Designing a minibinder for a MarR family regulator

The target is a DNA-binding transcriptional regulator of the MarR family, from Bacillota.

Target sequence: MIHQKEFITASLIVKLGNAVTYYRNMKMEDIGLTSVQSDALIAMLRDPEITASQLKERLNLSQSTVAGIIERLESKGLVSKVTDPDDARKTHLIPTEKGRQLEDKLREIALDIQKALLRGMNADEQAEFSRLLGIALENLNEVRKS

Starting binder sequence: REEQVRALTRAYNRIRYDLRQDFLGKVDEAFEKAGGDPELERRAFRIVAEANLDAQNAATDAYYDRLYEILNQ

All structures and binding effects here are predicted by computer rather than measured.

Variant 1. The reference, meaning the best design so far, is at first the starting binder. In its third helix, Tyr64 rests against target Phe7, Ala10 and Ser11, and Leu67 also meets that phenylalanine. Is Y64S+L67F predicted to favour binding or disfavour it? Result: It disfavours it, and the reference stays. The variant has no reliable docked structure. Serine probably leaves a gap where the ring sat, though the bulkier Phe67 could also be responsible.

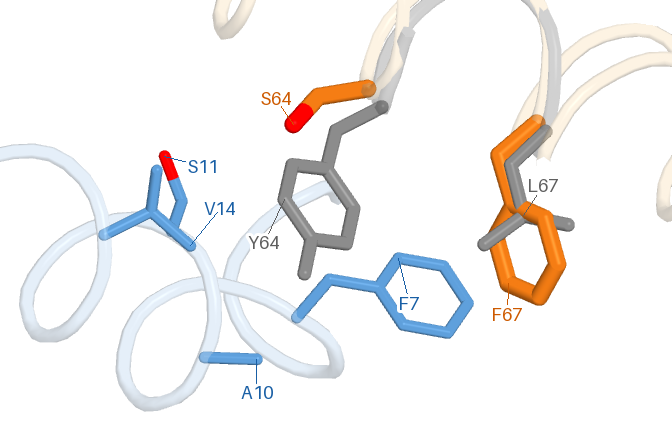
Y64S+L67F beside target Phe7, Ala10, Ser11 and Val14, with old side chains grey, new ones orange and target residues blue. In every panel, a dashed line is a polar contact in that particular model; the text goes by what most predictions agree on, which may be fewer bonds.

Variant 2. Binder Ala49 and Leu53, also in helix 3, lie against target Tyr22, and the leucine reaches target Asn18 too. For predicted binding, is A49E+L53Q an improvement or a regression? Result: A regression, so neither mutation is kept. The new contacts are uncertain, but polar side chains plausibly make a poorer cover for the tyrosine ring.

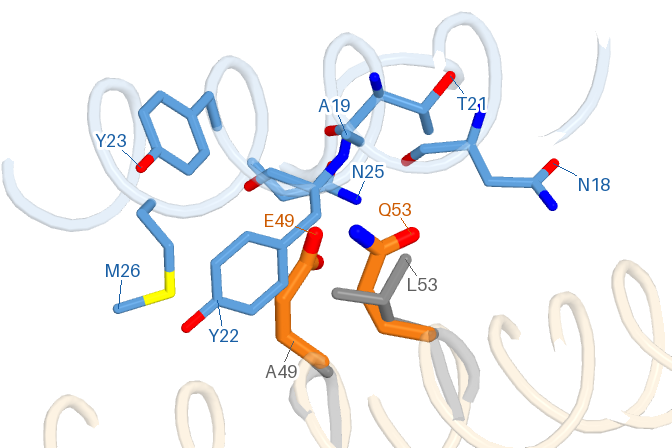
A49E+L53Q laid onto the earlier design's pose, near target Asn18, Tyr22 and Met26.

Variant 3. In helix 3, binder Asn57 touches target Lys15 and hydrogen-bonds to target Asn18, while binder Asn72 only grazes target Glu6. Can N57M+N72D be expected to out-bind the reference? Result: No, it falls short and is dropped. Its placement is unclear. Methionine cannot replace the amide's hydrogen bonding, and Asp72 may add repulsion near the target's glutamate.

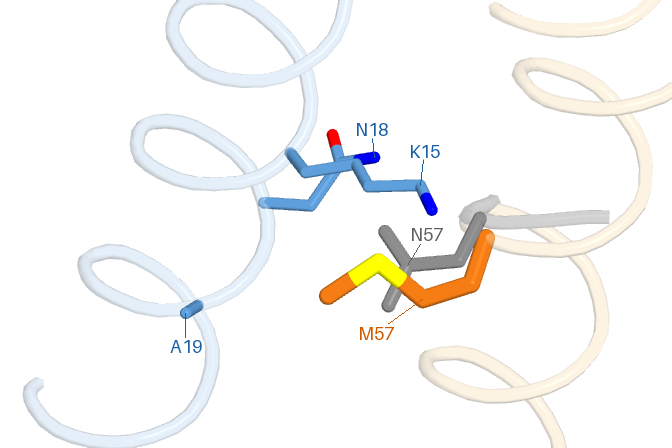
N57M with target Lys15, Asn18 and Ala19.

Variant 4. Binder Leu24, in helix 2, nestles against target Thr34, Val36 and Thr65. Binder Asp61, in helix 3, forms a salt bridge with target Lys15. Before L24F+D61E goes on an order sheet, is it predicted to hurt binding? Result: Yes, binding suffers, and the reference stands. No dependable complex emerges. Both mutations keep the general chemistry but add size, so a crowded ring or a misaligned salt bridge could be the cause.

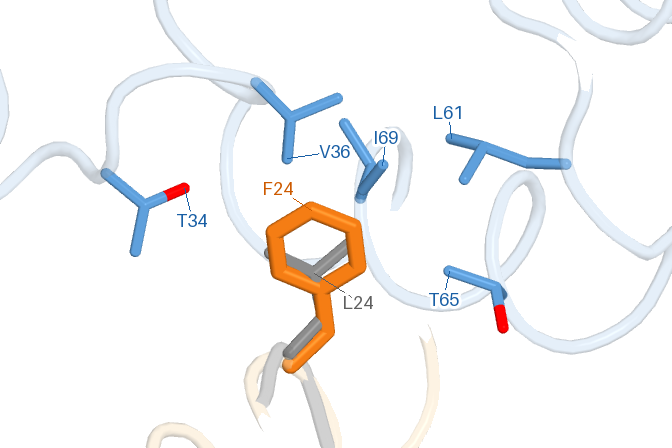
L24F among target Thr34, Val36, Leu61, Thr65 and Ile69.

Variant 5. Binder Leu24 sits on target Thr34, Val36 and Thr65, and a turn further along, binder Asp28 brushes target Gln37 and Gly68. What consequence would you predict of L24M+D28E for target engagement? Result: Probably no change, and it is not adopted. Flexible methionine may fit here more easily than a rigid ring, although the docking is too uncertain to confirm this.

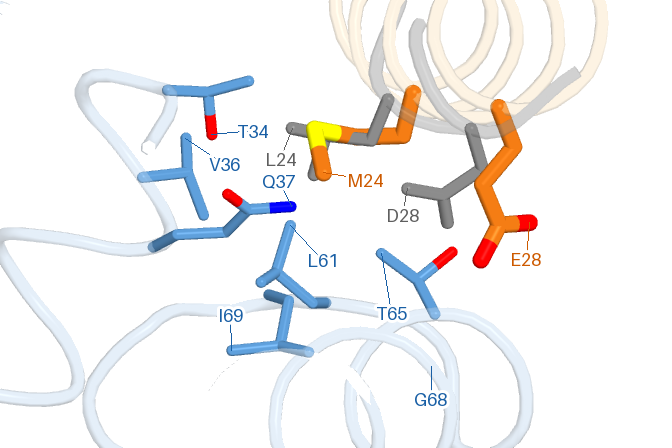
L24M+D28E near target Thr34, Val36, Gln37, Thr65 and Gly68.

Variant 6. Binder Arg20, in helix 1, hydrogen-bonds to the backbone of target Leu59 and leans on target Leu61. Binder Phe23, in helix 2, contacts target Asn25 and Thr34, and binder Leu53 covers target Asn18 and Tyr22. Does R20Q+F23H+L53I favour or disfavour modelled binding? Result: It disfavours it and is set aside. With no trustworthy structure, the cause stays open. Glutamine has less reach than arginine, and isoleucine, branched close to the backbone, may not reproduce leucine's fit.

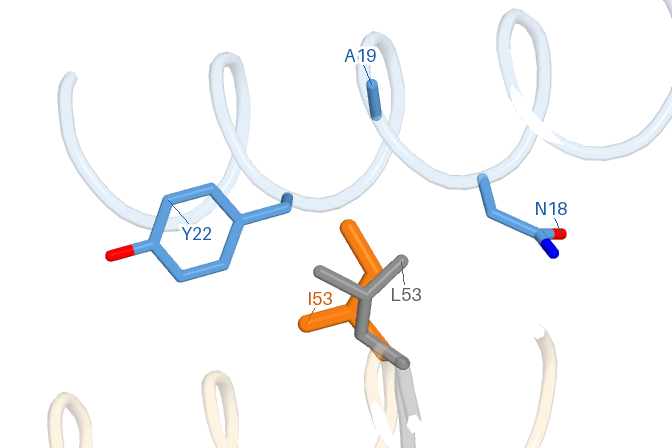
L53I facing target Asn18, Ala19 and Tyr22.

Variant 7. Binder Asp28, in helix 2, makes only glancing contact with target Gln37 and Gly68. Is D28S a predicted improvement or a regression? Result: Neither; it performs on par, and the reference remains. Ser28 has no lasting contact with the target, and binder Tyr17 slips off target Asn60. The aspartate appears to contribute little.

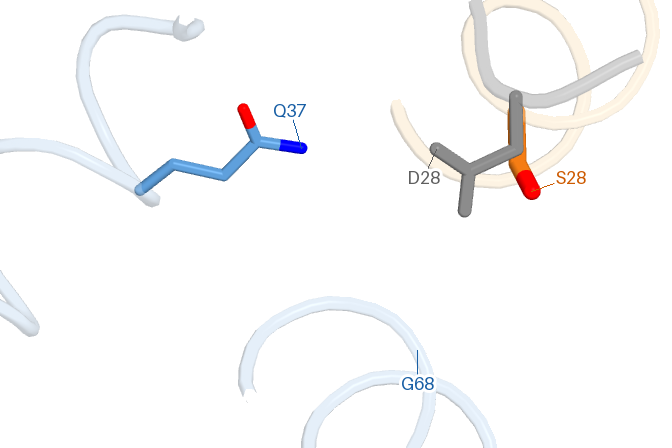
D28S near target Gln37 and Gly68.

Variant 8. Binder Arg42 and Arg46, in helix 3, both form salt bridges with target Glu29, and Arg46 also lies on target Met26. Binder Arg16, in helix 1, skims target Val14. Can R16L+R42L+R46E out-bind the reference in the prediction? Result: No, it falls short and is discarded. The binding geometry is unresolved, but removing both arginines while adding an acid near the target's glutamate is a plausible cause.

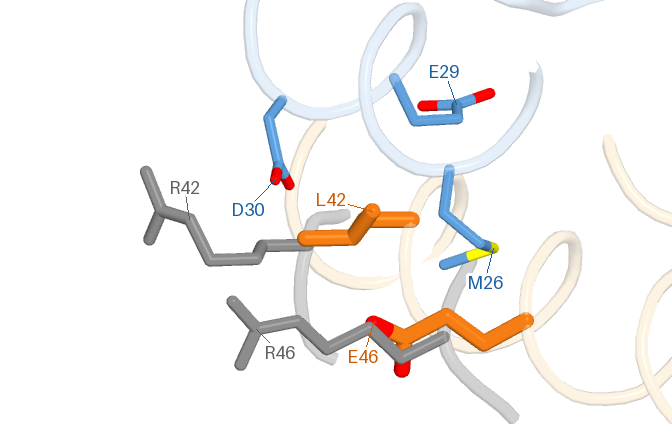
R42L+R46E beside target Met26, Glu29 and Asp30.

Variant 9. Here only binder Arg42 changes, the residue that lies against target Glu29 and pairs with its charge. Would R42D be expected to hurt binding? Result: No, it is essentially neutral, and the reference is unchanged. Asp42 puts a like charge close to the glutamate, and binder Tyr17 loses touch with target Asn60. This salt bridge seems dispensable, perhaps because binder Arg46 remains.

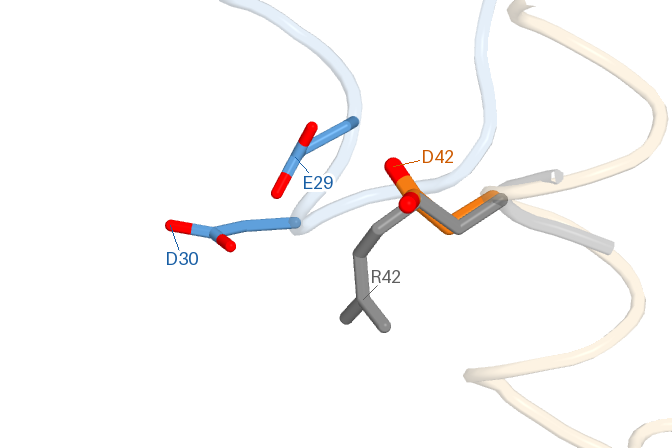
R42D next to target Glu29 and Asp30.

Variant 10. Near the end of helix 3, binder Tyr68 lies across target Gln4, Glu6 and Phe7. Predict how Y68W affects target engagement. Result: Probably no change, so tyrosine stays. Trp68 meets the same residues, and the larger ring apparently finds nothing more to grip. Elsewhere, binder Tyr17 leaves target Asn60 and binder Gln21 leaves target Leu61.

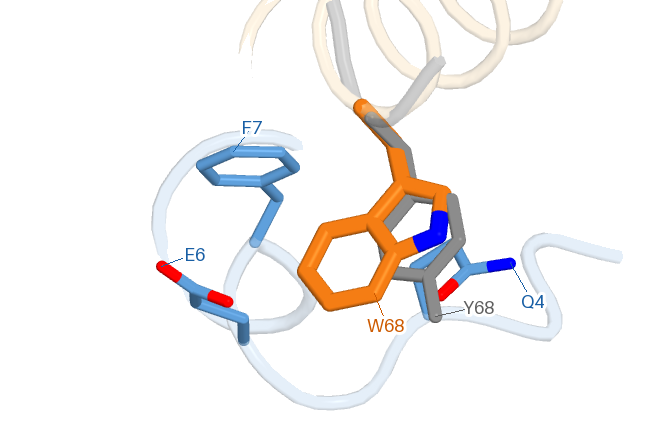
Y68W against target Gln4, Glu6 and Phe7.

Variant 11. Binder Tyr17, in helix 1, lies along the target's Asn60, Leu61 and Ser62 loop, hydrogen-bonding to the serine's backbone. In helix 3, binder Phe45 contacts target Asn25 and Met26, and binder Tyr64 covers target Phe7, Ala10 and Ser11. Is Y17F+F45R+Y64F computed to favour binding or disfavour it? Result: It favours it, and this becomes the reference. Binder Phe17 retains target Leu61 and Ser62 without the hydrogen bond, and Phe64 keeps the tyrosine's partners. Arg45 hydrogen-bonds to the backbone of target Asn25 and Leu33 and lies against Met26 and Glu29. Those new bonds may explain the gain, but no mutation is tested alone.

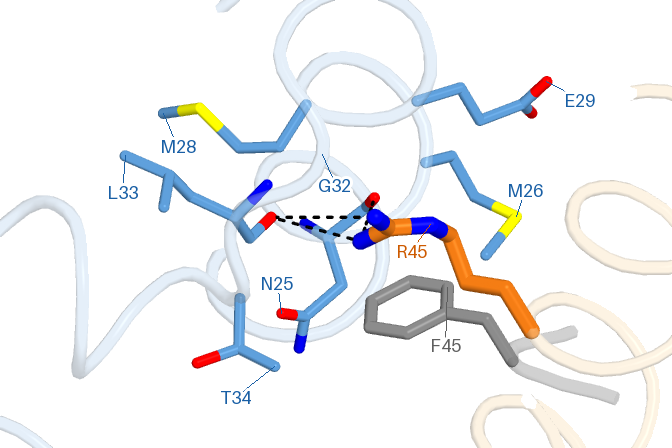
F45R among target Asn25, Met26, Glu29 and Leu33.

Variant 12. In this reference, binder Glu50 touches and hydrogen-bonds to target Tyr22, while binder Phe64 sits on target Phe7, Ala10 and Ser11. Is E50L+F64L an improvement or a regression in expected binding? Result: A regression, and both mutations are dropped. The complex cannot be placed with confidence. Leu50 cannot make that hydrogen bond, and Leu64 may fill the ring's space poorly.

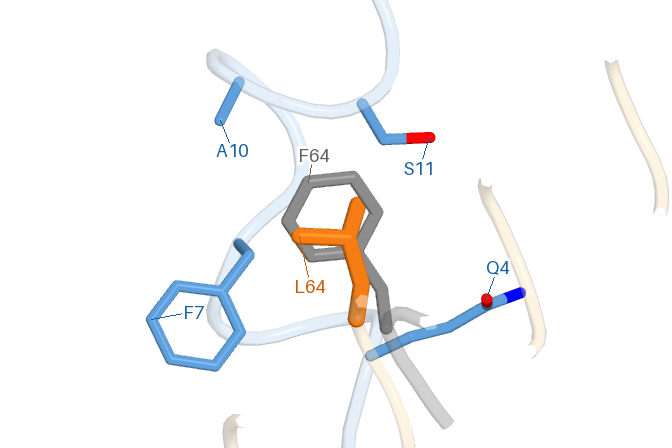
F64L near target Phe7, Ala10 and Ser11.

Variant 13. Binder Phe17 rests on target Leu61 and Ser62, and binder Gln56, in helix 3, meets target Asn18. Can F17E+Q56M be expected to out-bind the reference? Result: Yes, it can, and both mutations carry forward. Glu17 merely grazes target Ser62 and Thr65, Met56 keeps the Asn18 contact, and binder Tyr68 loses target Gln4. The contacts do not explain the gain, though methionine might pack better than glutamine.

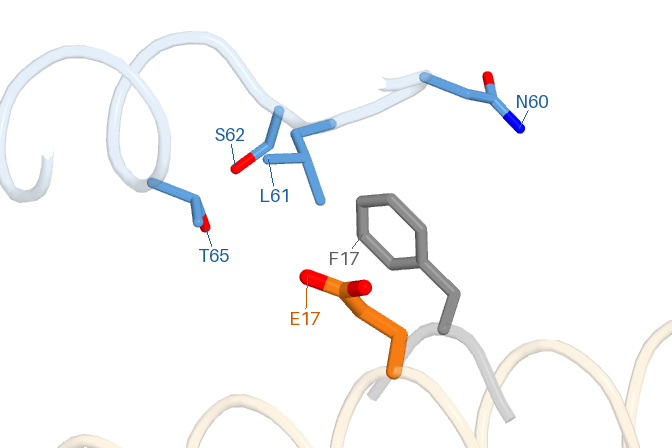
F17E beside target Asn60, Leu61, Ser62 and Thr65.

Variant 14. Binder Glu17 now lightly touches target Ser62 and Thr65. In helix 3, binder Asn52 has no regular partner, and binder Leu53 lies on target Asn18 and Tyr22. Before anyone orders E17F+N52Q+L53N, is it predicted to hurt binding? Result: Yes, binding suffers badly, and the reference holds. No reliable structure is available. Leu53 is the main suspect, since Phe17 has been tolerated before and each variant replacing this leucine has lost ground, always alongside other mutations.

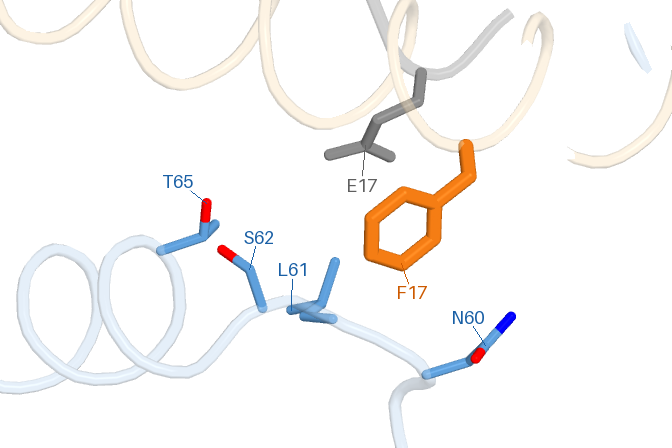
E17F near target Asn60, Leu61, Ser62 and Thr65.

Variant 15. Binder Phe23 opens helix 2, just after a short loop, and presses on target Asn25 and Thr34. What do you predict F23P does to target engagement? Result: Probably much stronger engagement, making this the new reference. Pro23 itself makes no steady contact, but binder Gln21 gains packing on target Leu61 and hydrogen bonds to the side chain and backbone of target Ser62. Binder Arg16 loses its hydrogen bond to target Asn18, while binder Arg20 and Leu24 leave target Leu61 and Val36, respectively. Proline suits the first turn of a helix, so it may steady the preceding loop, and removing the ring may let that loop settle differently.

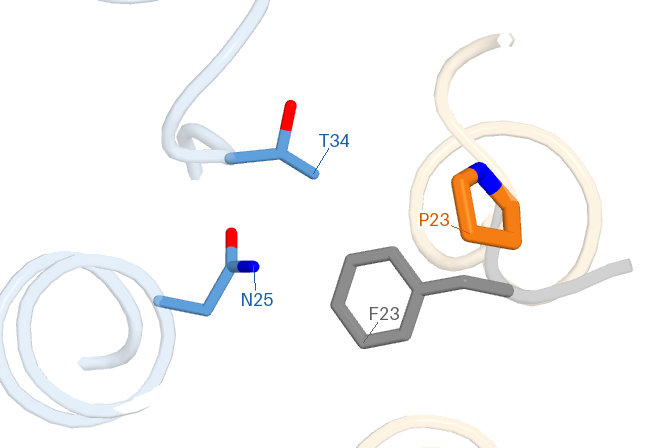
F23P near target Asn25 and Thr34.

Variant 16. Neither binder Arg16, in helix 1, nor binder Asn52, in helix 3, now holds a steady target contact. Does R16M+N52Q favour predicted binding or disfavour it? Result: Neither, it seems, and the pair is not kept. Met16 brushes target Val14 and Asn18, and Gln52 brushes target Thr21 and Asn25. Such light contacts probably add little.

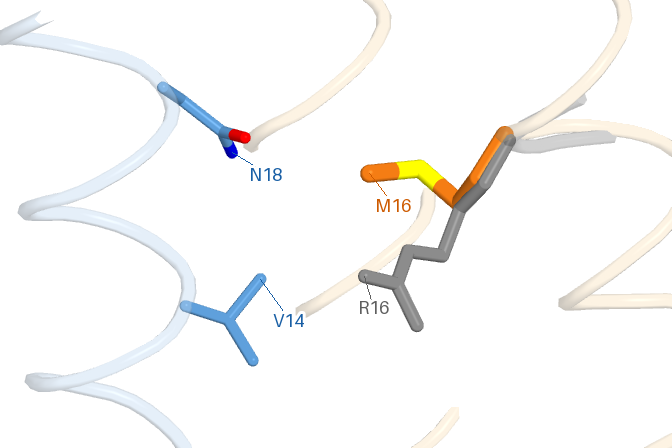
R16M near target Val14 and Asn18.

Variant 17. Binder Arg16 still lacks a steady partner, and its neighbour Glu17 only just reaches target Asn60. For modelled binding, is R16M+E17F an improvement or a regression? Result: An improvement, and it becomes the reference. Phe17 lies along target Asn60, Leu61 and Ser62, while Met16 skims Val14 and Asn18. Binder Arg20 gains a hydrogen bond to target Asn18, and binder Arg46 lets go of target Met26 and Glu29. R16M made no difference alongside N52Q, which points tentatively to the ring. Its value may depend on its surroundings, since variant 13 improved while removing it.

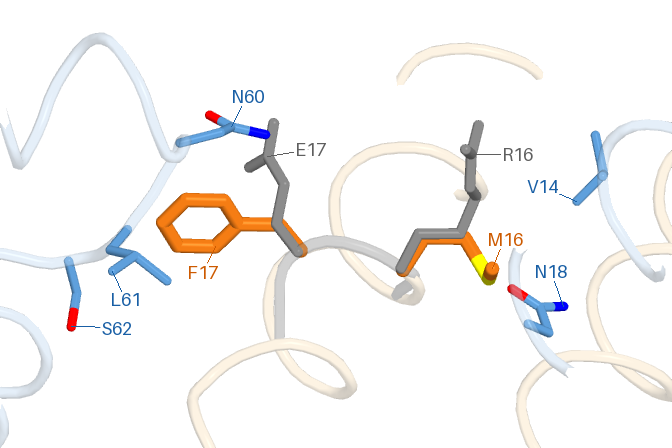
R16M+E17F with target Val14, Asn18, Asn60, Leu61 and Ser62.

Variant 18. Along helix 3, binder Arg42 now grazes target Glu29, binder Arg45 hydrogen-bonds to the backbone of target Asn25, and binder Tyr68 covers target Glu6 and Phe7. Can R42N+R45Y+Y68S out-bind the reference, as predicted? Result: No, it ties, and the reference stays. Asn42 still grazes target Glu29, Tyr45 preserves the backbone bond and adds target Met26, and Ser68 hydrogen-bonds to target Glu6 while touching Phe7. Binder Arg46 regains its salt bridge with target Glu29, and binder Asp22 loses packing on target Thr34. The replacements seem to do comparable jobs.

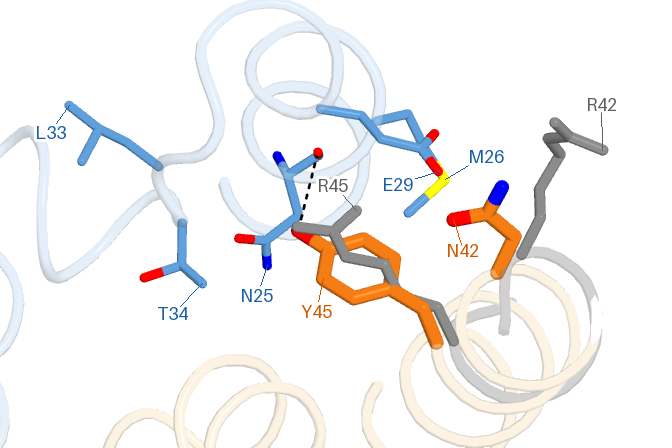
R42N+R45Y near target Asn25, Met26 and Glu29.

Variant 19. Binder Tyr12, in helix 1, makes slight contact with target Val14, and binder Phe64 covers target Phe7, Ala10 and Ser11. Before Y12F+F64K goes on an order sheet, is it expected to hurt binding? Result: Yes, binding suffers greatly, and the variant is dropped. Phe12 behaves much like the tyrosine, but Lys64 retains only target Phe7. Binder Asp22 also loses target Ile69. A new hydrogen bond from binder Asp65 to target Gln4, and packing of binder Leu71 on target Ile2 and Phe7, do not compensate. Exchanging a ring for a charge on this largely nonpolar patch is the likely cause.

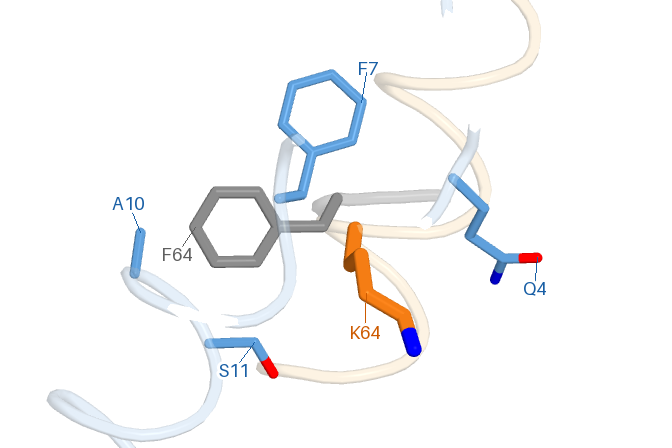
F64K beside target Phe7, Ala10 and Ser11.

The best design is variant 17, which differs from the start by R16M+Y17F+F23P+F45R+Q56M+Y64F. It has a confidently modelled interface and is predicted to bind far better than the starting binder.

Final binder sequence: REEQVRALTRAYNRIMFDLRQDPLGKVDEAFEKAGGDPELERRARRIVAEANLDAMNAATDAYFDRLYEILNQ

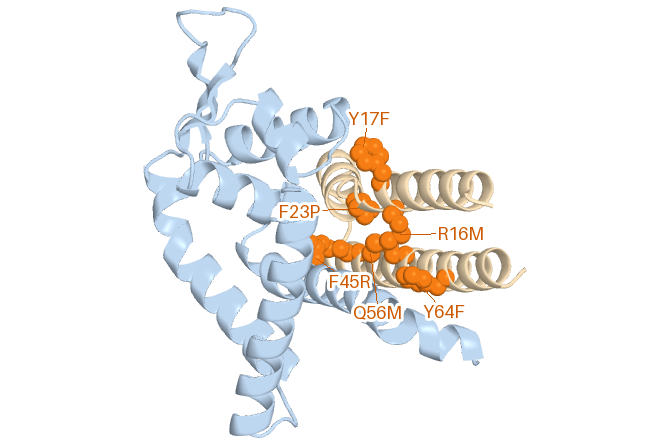
The whole final complex, with the target pale blue, the binder pale orange and side chains that differ from the start as orange spheres.

The predictions favour a long binder helix laid along the target from Phe7 to Tyr22. They prefer an aromatic ring at binder position 64, over target Phe7, Ala10 and Ser11, and small Ala49 with nonpolar Leu53 against target Tyr22. Between these patches, binder Asn57 hydrogen-bonds to target Asn18, Met56 packs on that asparagine, and Asp61 pairs with target Lys15. These preferences rest on variants with several mutations, so individual shares remain uncertain.

At the other end, the best-supported choice is proline at binder position 23. It accompanies a polar loop in which binder Gln21 hydrogen-bonds to target Ser62 and Thr65, and binder Asp22 to target Thr34 and Gln37, although neither loop residue is itself varied. In that setting, phenylalanine at position 17 suits the target's Asn60 to Ser62 loop. Position 45 appears to suit a long hydrogen-bond donor, arginine or tyrosine, that reaches the backbone of target Asn25.

Binder positions 28, 42 and 68 look tolerant. The predictions argue against giving up the ring at 64, replacing Leu53, crowding the Tyr22 patch with polar side chains, or stripping away the hydrogen bond at 57.